# Mutating an antibody Fv against UPF0235 protein A3G50_00750

Target, UPF0235 protein A3G50_00750 from the Parcubacteria group: MKIFVKAKPNAKEEKVQKIDDNHYLVAVKEPPAQGKANRAIIEALATYFGMSSLRINIISGHISRNKIIVLLRKMSRRDKIS

Starting Fv: VH: EVQLQQSGPVLVKPGASVKISCKASGYISSTDVYHWVRQSNGKSLEWIGRIIVGLGDTSYKHNFKDKASLTVDKSSSTAYMELHSLTSEDSAVYYCARGLFDYWGQGTTLTVSS VL: QAVVTQESALTTSPGETVTLTCRSSTGAVKTSNFANWVQEKPDHLFTGLIAGTSNRRPGVPARFSGSLIGDKAALTITGAQTEDEAIYFCALWHSEIWVFGGGTKLTVL

Residues were numbered sequentially along each chain, not by an antibody scheme, and those marked heavy or light belong to the binder. All structures and binding effects here were computed, and none is an experimental finding.

In the starting model, heavy CDR1 met a polar patch formed by target Lys18, Asp21 and Tyr24. Heavy CDR2 reached from target Met1 and Phe49 to Arg55 and Lys74. Heavy Leu100 rested against target Tyr48, while the light chain covered target Thr47, Gly50 and Lys15.

## The CDR1 loops and light CDR2

For the heavy Asp32Asn mutant, predicted binding was worse than for the starting design. The aspartate had formed a salt bridge with target Lys18, which the asparagine only grazed. Since the two side chains are similar in size, the lost charge was the likely cause. Aspartate was kept.

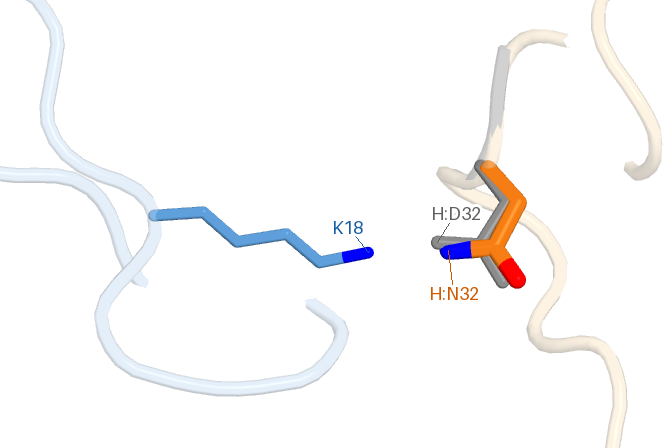
Heavy Asp32Asn beside target Lys18, with the old side chain in gray, the new one in orange and the target in blue. Each close-up shows one of several predicted models, with close polar atoms joined by dashes; some don't hold up in repeat predictions, and the text doesn't count them.

With light Ser32Lys applied, predicted binding was enhanced, and this mutant became the working design. Both serine and lysine made only glancing contact with target Thr47. Elsewhere, heavy Ile52 lost its contact with target Met51, and heavy Asp57 its salt bridge to target Lys74. These contacts did not explain the gain.

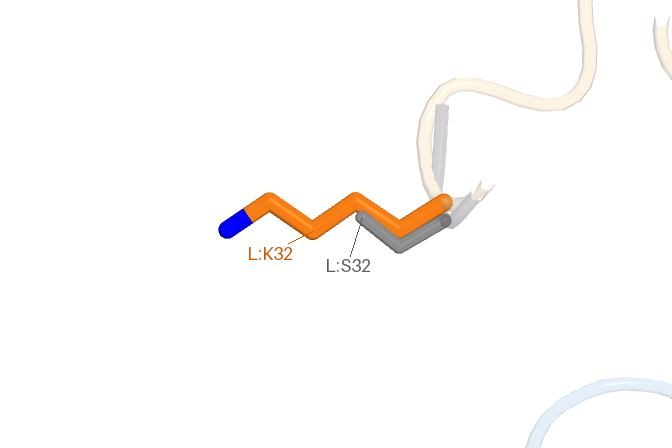
Light Ser32Lys, with no target residue near enough to be drawn.

Light Thr31His + light Ser54Lys made the Fv a looser binder than the working design in the prediction, and was dropped. Light Thr31 had lain against target Glu14, which histidine scarcely reached. Light Ser54 had touched target Glu13, whereas lysine put a positive charge near target Lys29. Light Asn55 also lost its hydrogen bond to the target Glu14 backbone. Repulsion and lost contact may both have contributed.

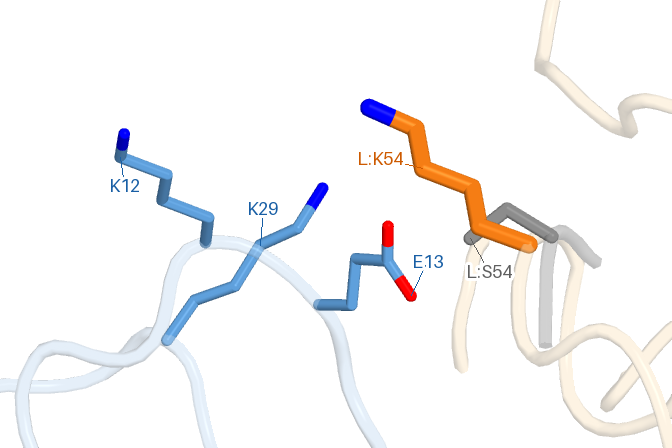
Light Ser54Lys with target Lys12, Glu13 and Lys29.

In terms of computed binding, heavy Ser29Tyr + light Asn55Met was inferior to the working design. The tyrosine still touched target Asp21 but lacked the serine's hydrogen bond to target Lys18. The methionine lay against target Lys15 and Val16, giving up the asparagine's bond to the Glu14 backbone. Heavy Thr31 also lost its bond to target Tyr24. Trading hydrogen bonds for bulk seemed unfavorable, and neither mutation was kept.

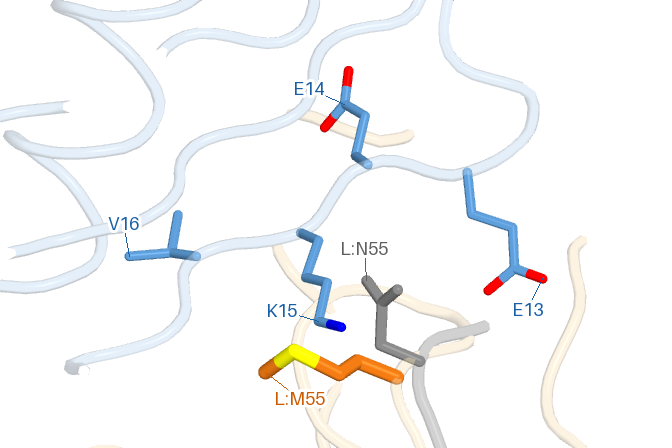
Light Asn55Met with target Glu13, Glu14, Lys15 and Val16.

## The heavy loops around target Tyr24 and Tyr48

When heavy Thr31Leu + heavy Thr58Asp was introduced into the working design, predicted binding declined steeply. Heavy Thr31 had hydrogen-bonded to target Lys18, Tyr24 and the Asp21 backbone, while heavy Thr58 only brushed target Lys74. The mutant could not be placed reliably on the target and was discarded. Leucine's lack of a hydroxyl was a possible cause, though the pair did not isolate it.

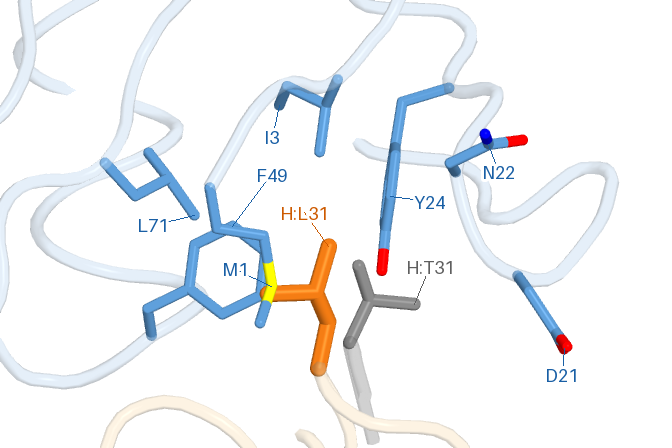
Heavy Thr31Leu among target residues including Met1, Asp21, Tyr24 and Phe49.

For the heavy Thr31Lys + heavy Asp32Ile mutant, modelled binding was far worse, and the working design stood. Again no dependable bound structure emerged. The mutations removed both the threonine hydroxyl and the carboxylate that had engaged target Lys18, and the incoming lysine may have repelled that residue.

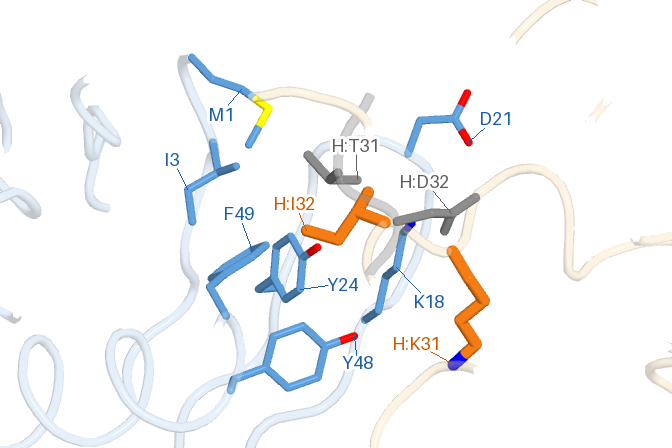
Heavy Thr31Lys + heavy Asp32Ile overlaid on the earlier design's pose, near target Lys18, Asp21 and Tyr24.

With heavy Gly99Asn applied, computed binding was enhanced, and the mutation joined the working design. Glycine had hardly reached target Tyr48, whereas asparagine packed against it. Heavy Ile52 also regained contact with target Met51. A modest side chain probably filled space that glycine had left open beside the aromatic ring.

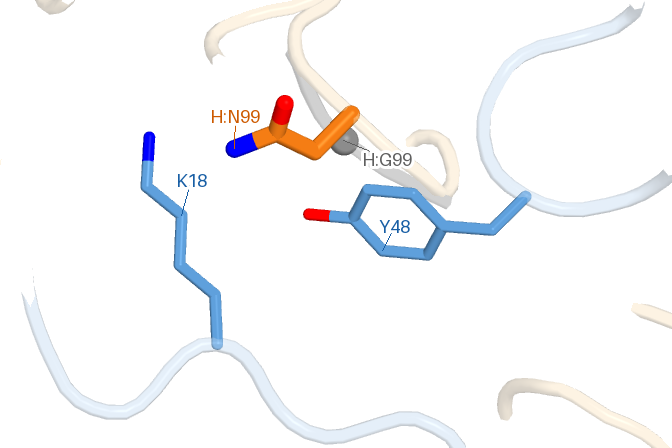
Heavy Gly99Asn with target Lys18 and Tyr48.

Heavy Thr31Asp + heavy Leu55Asn was predicted to make the Fv a looser binder, and was set aside. The aspartate formed a salt bridge with target Lys18 and hydrogen bonds to Tyr24 and the Asn22 backbone, but sat near the like charge of target Asp21. The asparagine bonded to the target Leu71 backbone while losing leucine's contact with target Met1. Repulsion, reduced hydrophobic packing or both may have outweighed the new bonds.

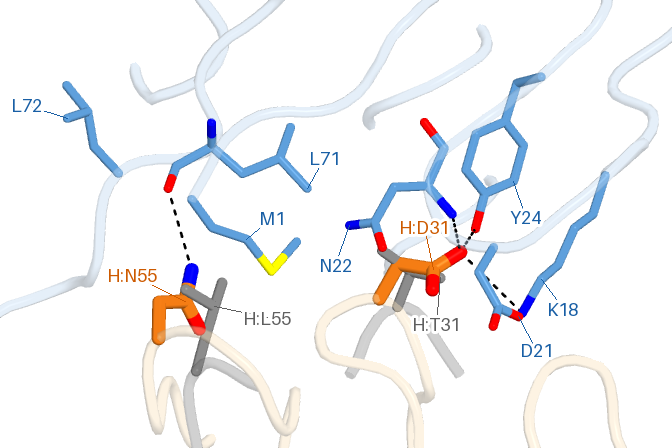
Heavy Thr31Asp + heavy Leu55Asn with target residues including Met1, Lys18, Asp21, Tyr24 and Leu71.

## The light loops around target Thr47 and Ser52

In terms of predicted binding, light Phe34Asn + light Glu96Arg was superior to the working design, and both mutations were carried forward. Phenylalanine had touched target Val16 and Thr47, and asparagine retained only Thr47. Glutamate had no consistent partner, and arginine just skimmed target Ser52. The contacts offered no clear explanation, and neither mutation could be credited alone.

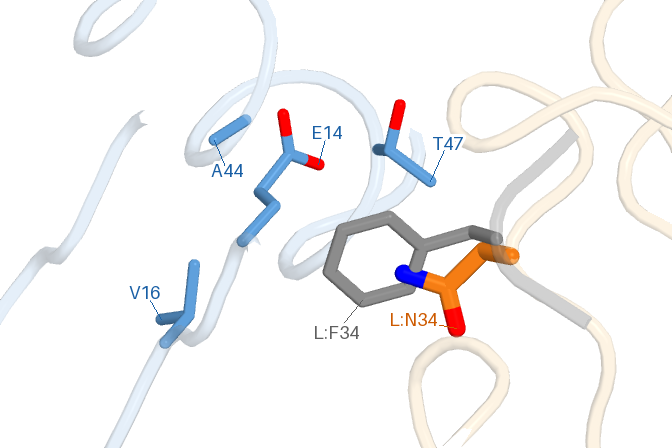
Light Phe34Asn with target Glu14, Val16, Ala44 and Thr47.

## The heavy loops between target Asp21 and Phe49

When heavy Ser29Thr was introduced, predicted binding held about steady. Serine had hydrogen-bonded to target Lys18 and Asp21. Threonine kept the Lys18 bond and packed against Asp21, suggesting that either small hydroxyl side chain could serve. Serine stayed in the working design.

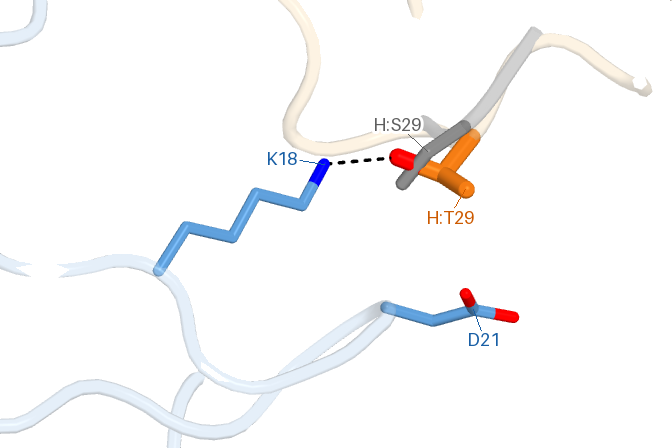
Heavy Ser29Thr with target Lys18 and Asp21.

For the heavy Thr31Leu single mutant, computed binding was far worse. Leucine packed against target Met1, Ile3, Asn22, Tyr24 and Phe49, but threonine's hydrogen bonds to target Lys18, Tyr24 and the Asp21 backbone were gone. This mutation alone was therefore enough for a large predicted loss. Broader hydrophobic contact apparently could not replace the polar network, and threonine was retained.

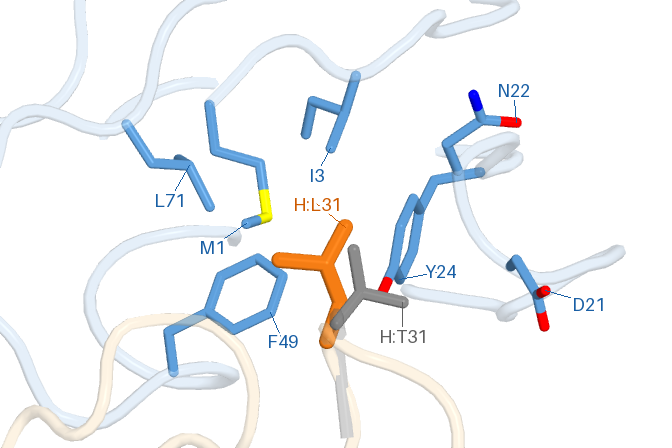
Heavy Thr31Leu with target residues including Met1, Ile3, Asn22, Tyr24 and Phe49.

With heavy Thr31Leu + heavy Val33Tyr applied, predicted binding was greatly reduced. Leucine again replaced hydrogen bonds with packing. Valine had touched target Phe49, and tyrosine added contact with target Tyr48 and a bond to its backbone. However, heavy Ile52 lost its contacts with target Phe49 and Met51. The tyrosine did not rescue the leucine mutant, and the pair was discarded.

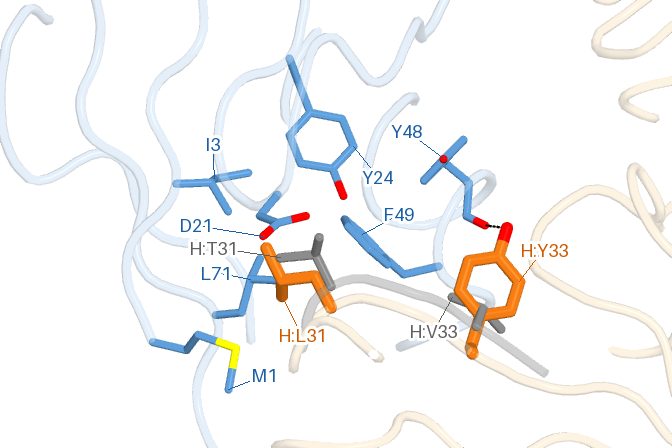
Heavy Thr31Leu + heavy Val33Tyr near target Met1, Tyr24, Tyr48 and Phe49.

Heavy Tyr27Met + heavy Leu100Phe made the Fv a much looser binder in the model, and was not kept. Tyrosine had both packed against and hydrogen-bonded to target Asp21, whereas methionine found no lasting contact. Phenylalanine preserved leucine's contact with target Tyr48 and added Val16. Losing the hold on target Asp21 was a plausible cause, though crowding by the new ring could not be excluded.

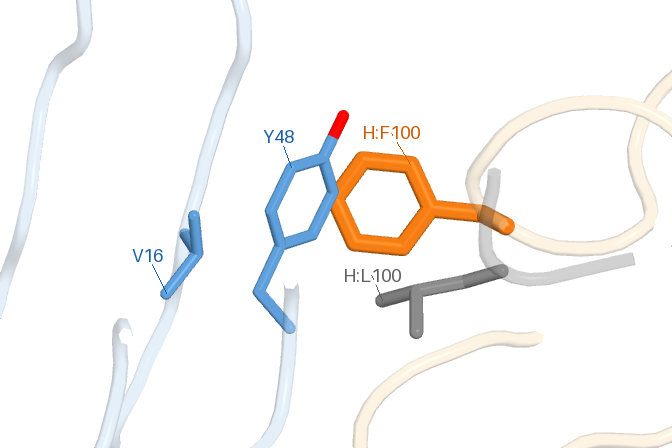
Heavy Leu100Phe with target Val16 and Tyr48.

## The surface around target Met1 and Phe49

In terms of modelled binding, heavy Ile52Tyr was far inferior to the working design, so isoleucine remained. Isoleucine had rested on target Phe49 and Met51, and tyrosine touched these as well as target Met1 and Leu71. The added contacts did not explain the loss. Perhaps a long ring with a polar tip fitted this hydrophobic spot less well than a compact aliphatic group.

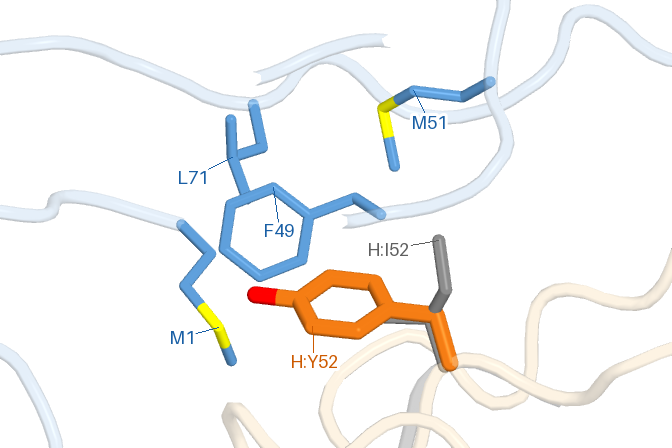
Heavy Ile52Tyr with target Met1, Phe49, Met51 and Leu71.

When heavy Thr31Ser + heavy Val33Arg was introduced, predicted binding declined sharply, and the mutant was dropped. Its position on the target was too uncertain to assign contacts. Serine kept a hydroxyl but lacked threonine's methyl group, while arginine put a long, charged side chain where valine had met target Phe49. Either change could have been responsible.

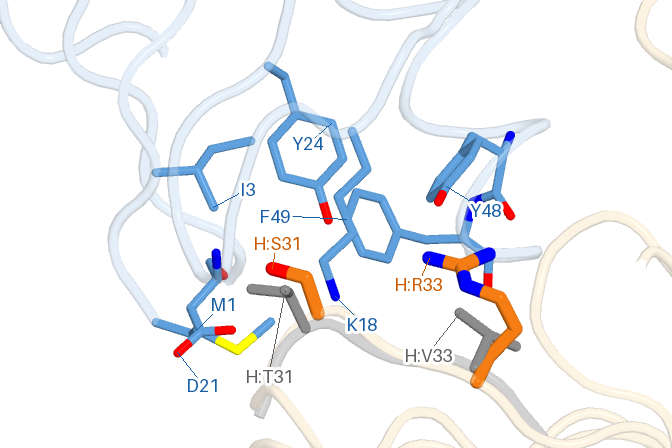
Heavy Thr31Ser + heavy Val33Arg overlaid on the earlier design's pose, near target Lys18, Tyr24, Tyr48 and Phe49.

For the heavy Leu55Phe mutant, computed binding was about the same, and leucine was kept. Phenylalanine retained leucine's contact with target Met1, extended to target Leu71, Leu72 and Arg73, and bonded to Arg73 through its own backbone. Meanwhile, heavy Thr31 lost packing against target Asp21 and Tyr24, as did heavy Ile52 against target Phe49. The gains and losses may have cancelled.

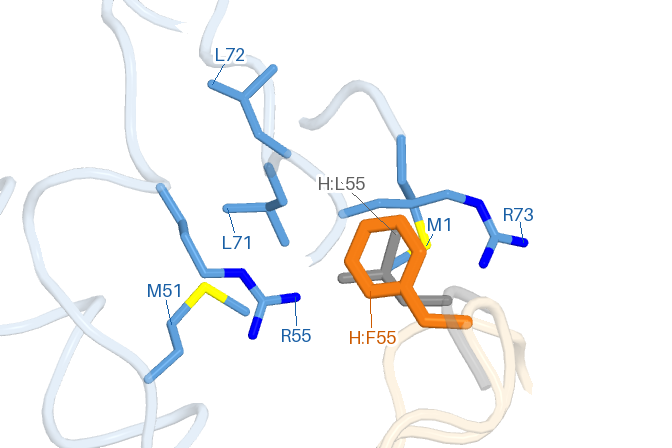
Heavy Leu55Phe with target residues including Met1, Leu71, Leu72 and Arg73.

## The whole interface

The best design carried heavy Gly99Asn + light Ser32Lys + light Phe34Asn + light Glu96Arg. It was predicted to bind far better than the starting Fv, and its interface was modelled with confidence.

Final Fv: VH: EVQLQQSGPVLVKPGASVKISCKASGYISSTDVYHWVRQSNGKSLEWIGRIIVGLGDTSYKHNFKDKASLTVDKSSSTAYMELHSLTSEDSAVYYCARNLFDYWGQGTTLTVSS VL: QAVVTQESALTTSPGETVTLTCRSSTGAVKTKNNANWVQEKPDHLFTGLIAGTSNRRPGVPARFSGSLIGDKAALTITGAQTEDEAIYFCALWHSRIWVFGGGTKLTVL

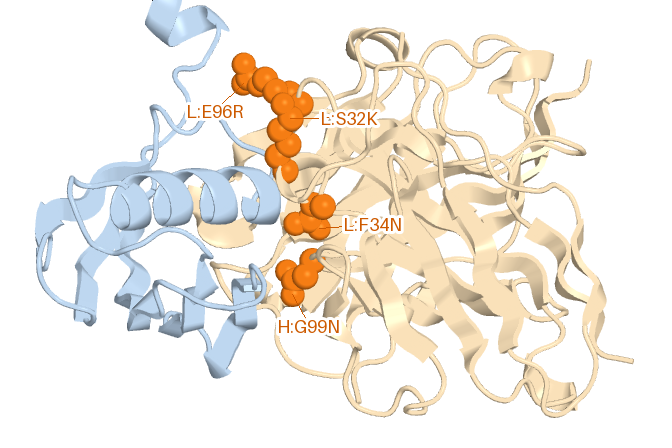
The final complex, with the target in pale blue, the binder in pale orange and the side chains that differ from the start as orange spheres.

The predictions favored a polar heavy CDR1 against target Lys18, Asp21 and Tyr24. The clearest preferences were for hydrogen-bonding threonine at heavy 31 and a negative charge at heavy 32. Serine or threonine served at heavy 29, while the case for heavy Tyr27 rested on a paired mutation.

Around target Tyr48, Phe49 and Met51, they favored moderate side chains: isoleucine at heavy 52, asparagine over glycine at heavy 99 and, less certainly, heavy Val33 and Leu100. Heavy 55 accepted leucine or phenylalanine against target Met1. Light Lys32 and the light Asn34 + Arg96 pair were favored without a clear structural reason.

The predictions argued against leucine at heavy 31, tyrosine at heavy 52 and exchanging hydrogen bonds for hydrophobic bulk. Paired mutations also suggested avoiding like charges beside target Asp21 and Lys29. Touching more target residues did not by itself improve predicted binding.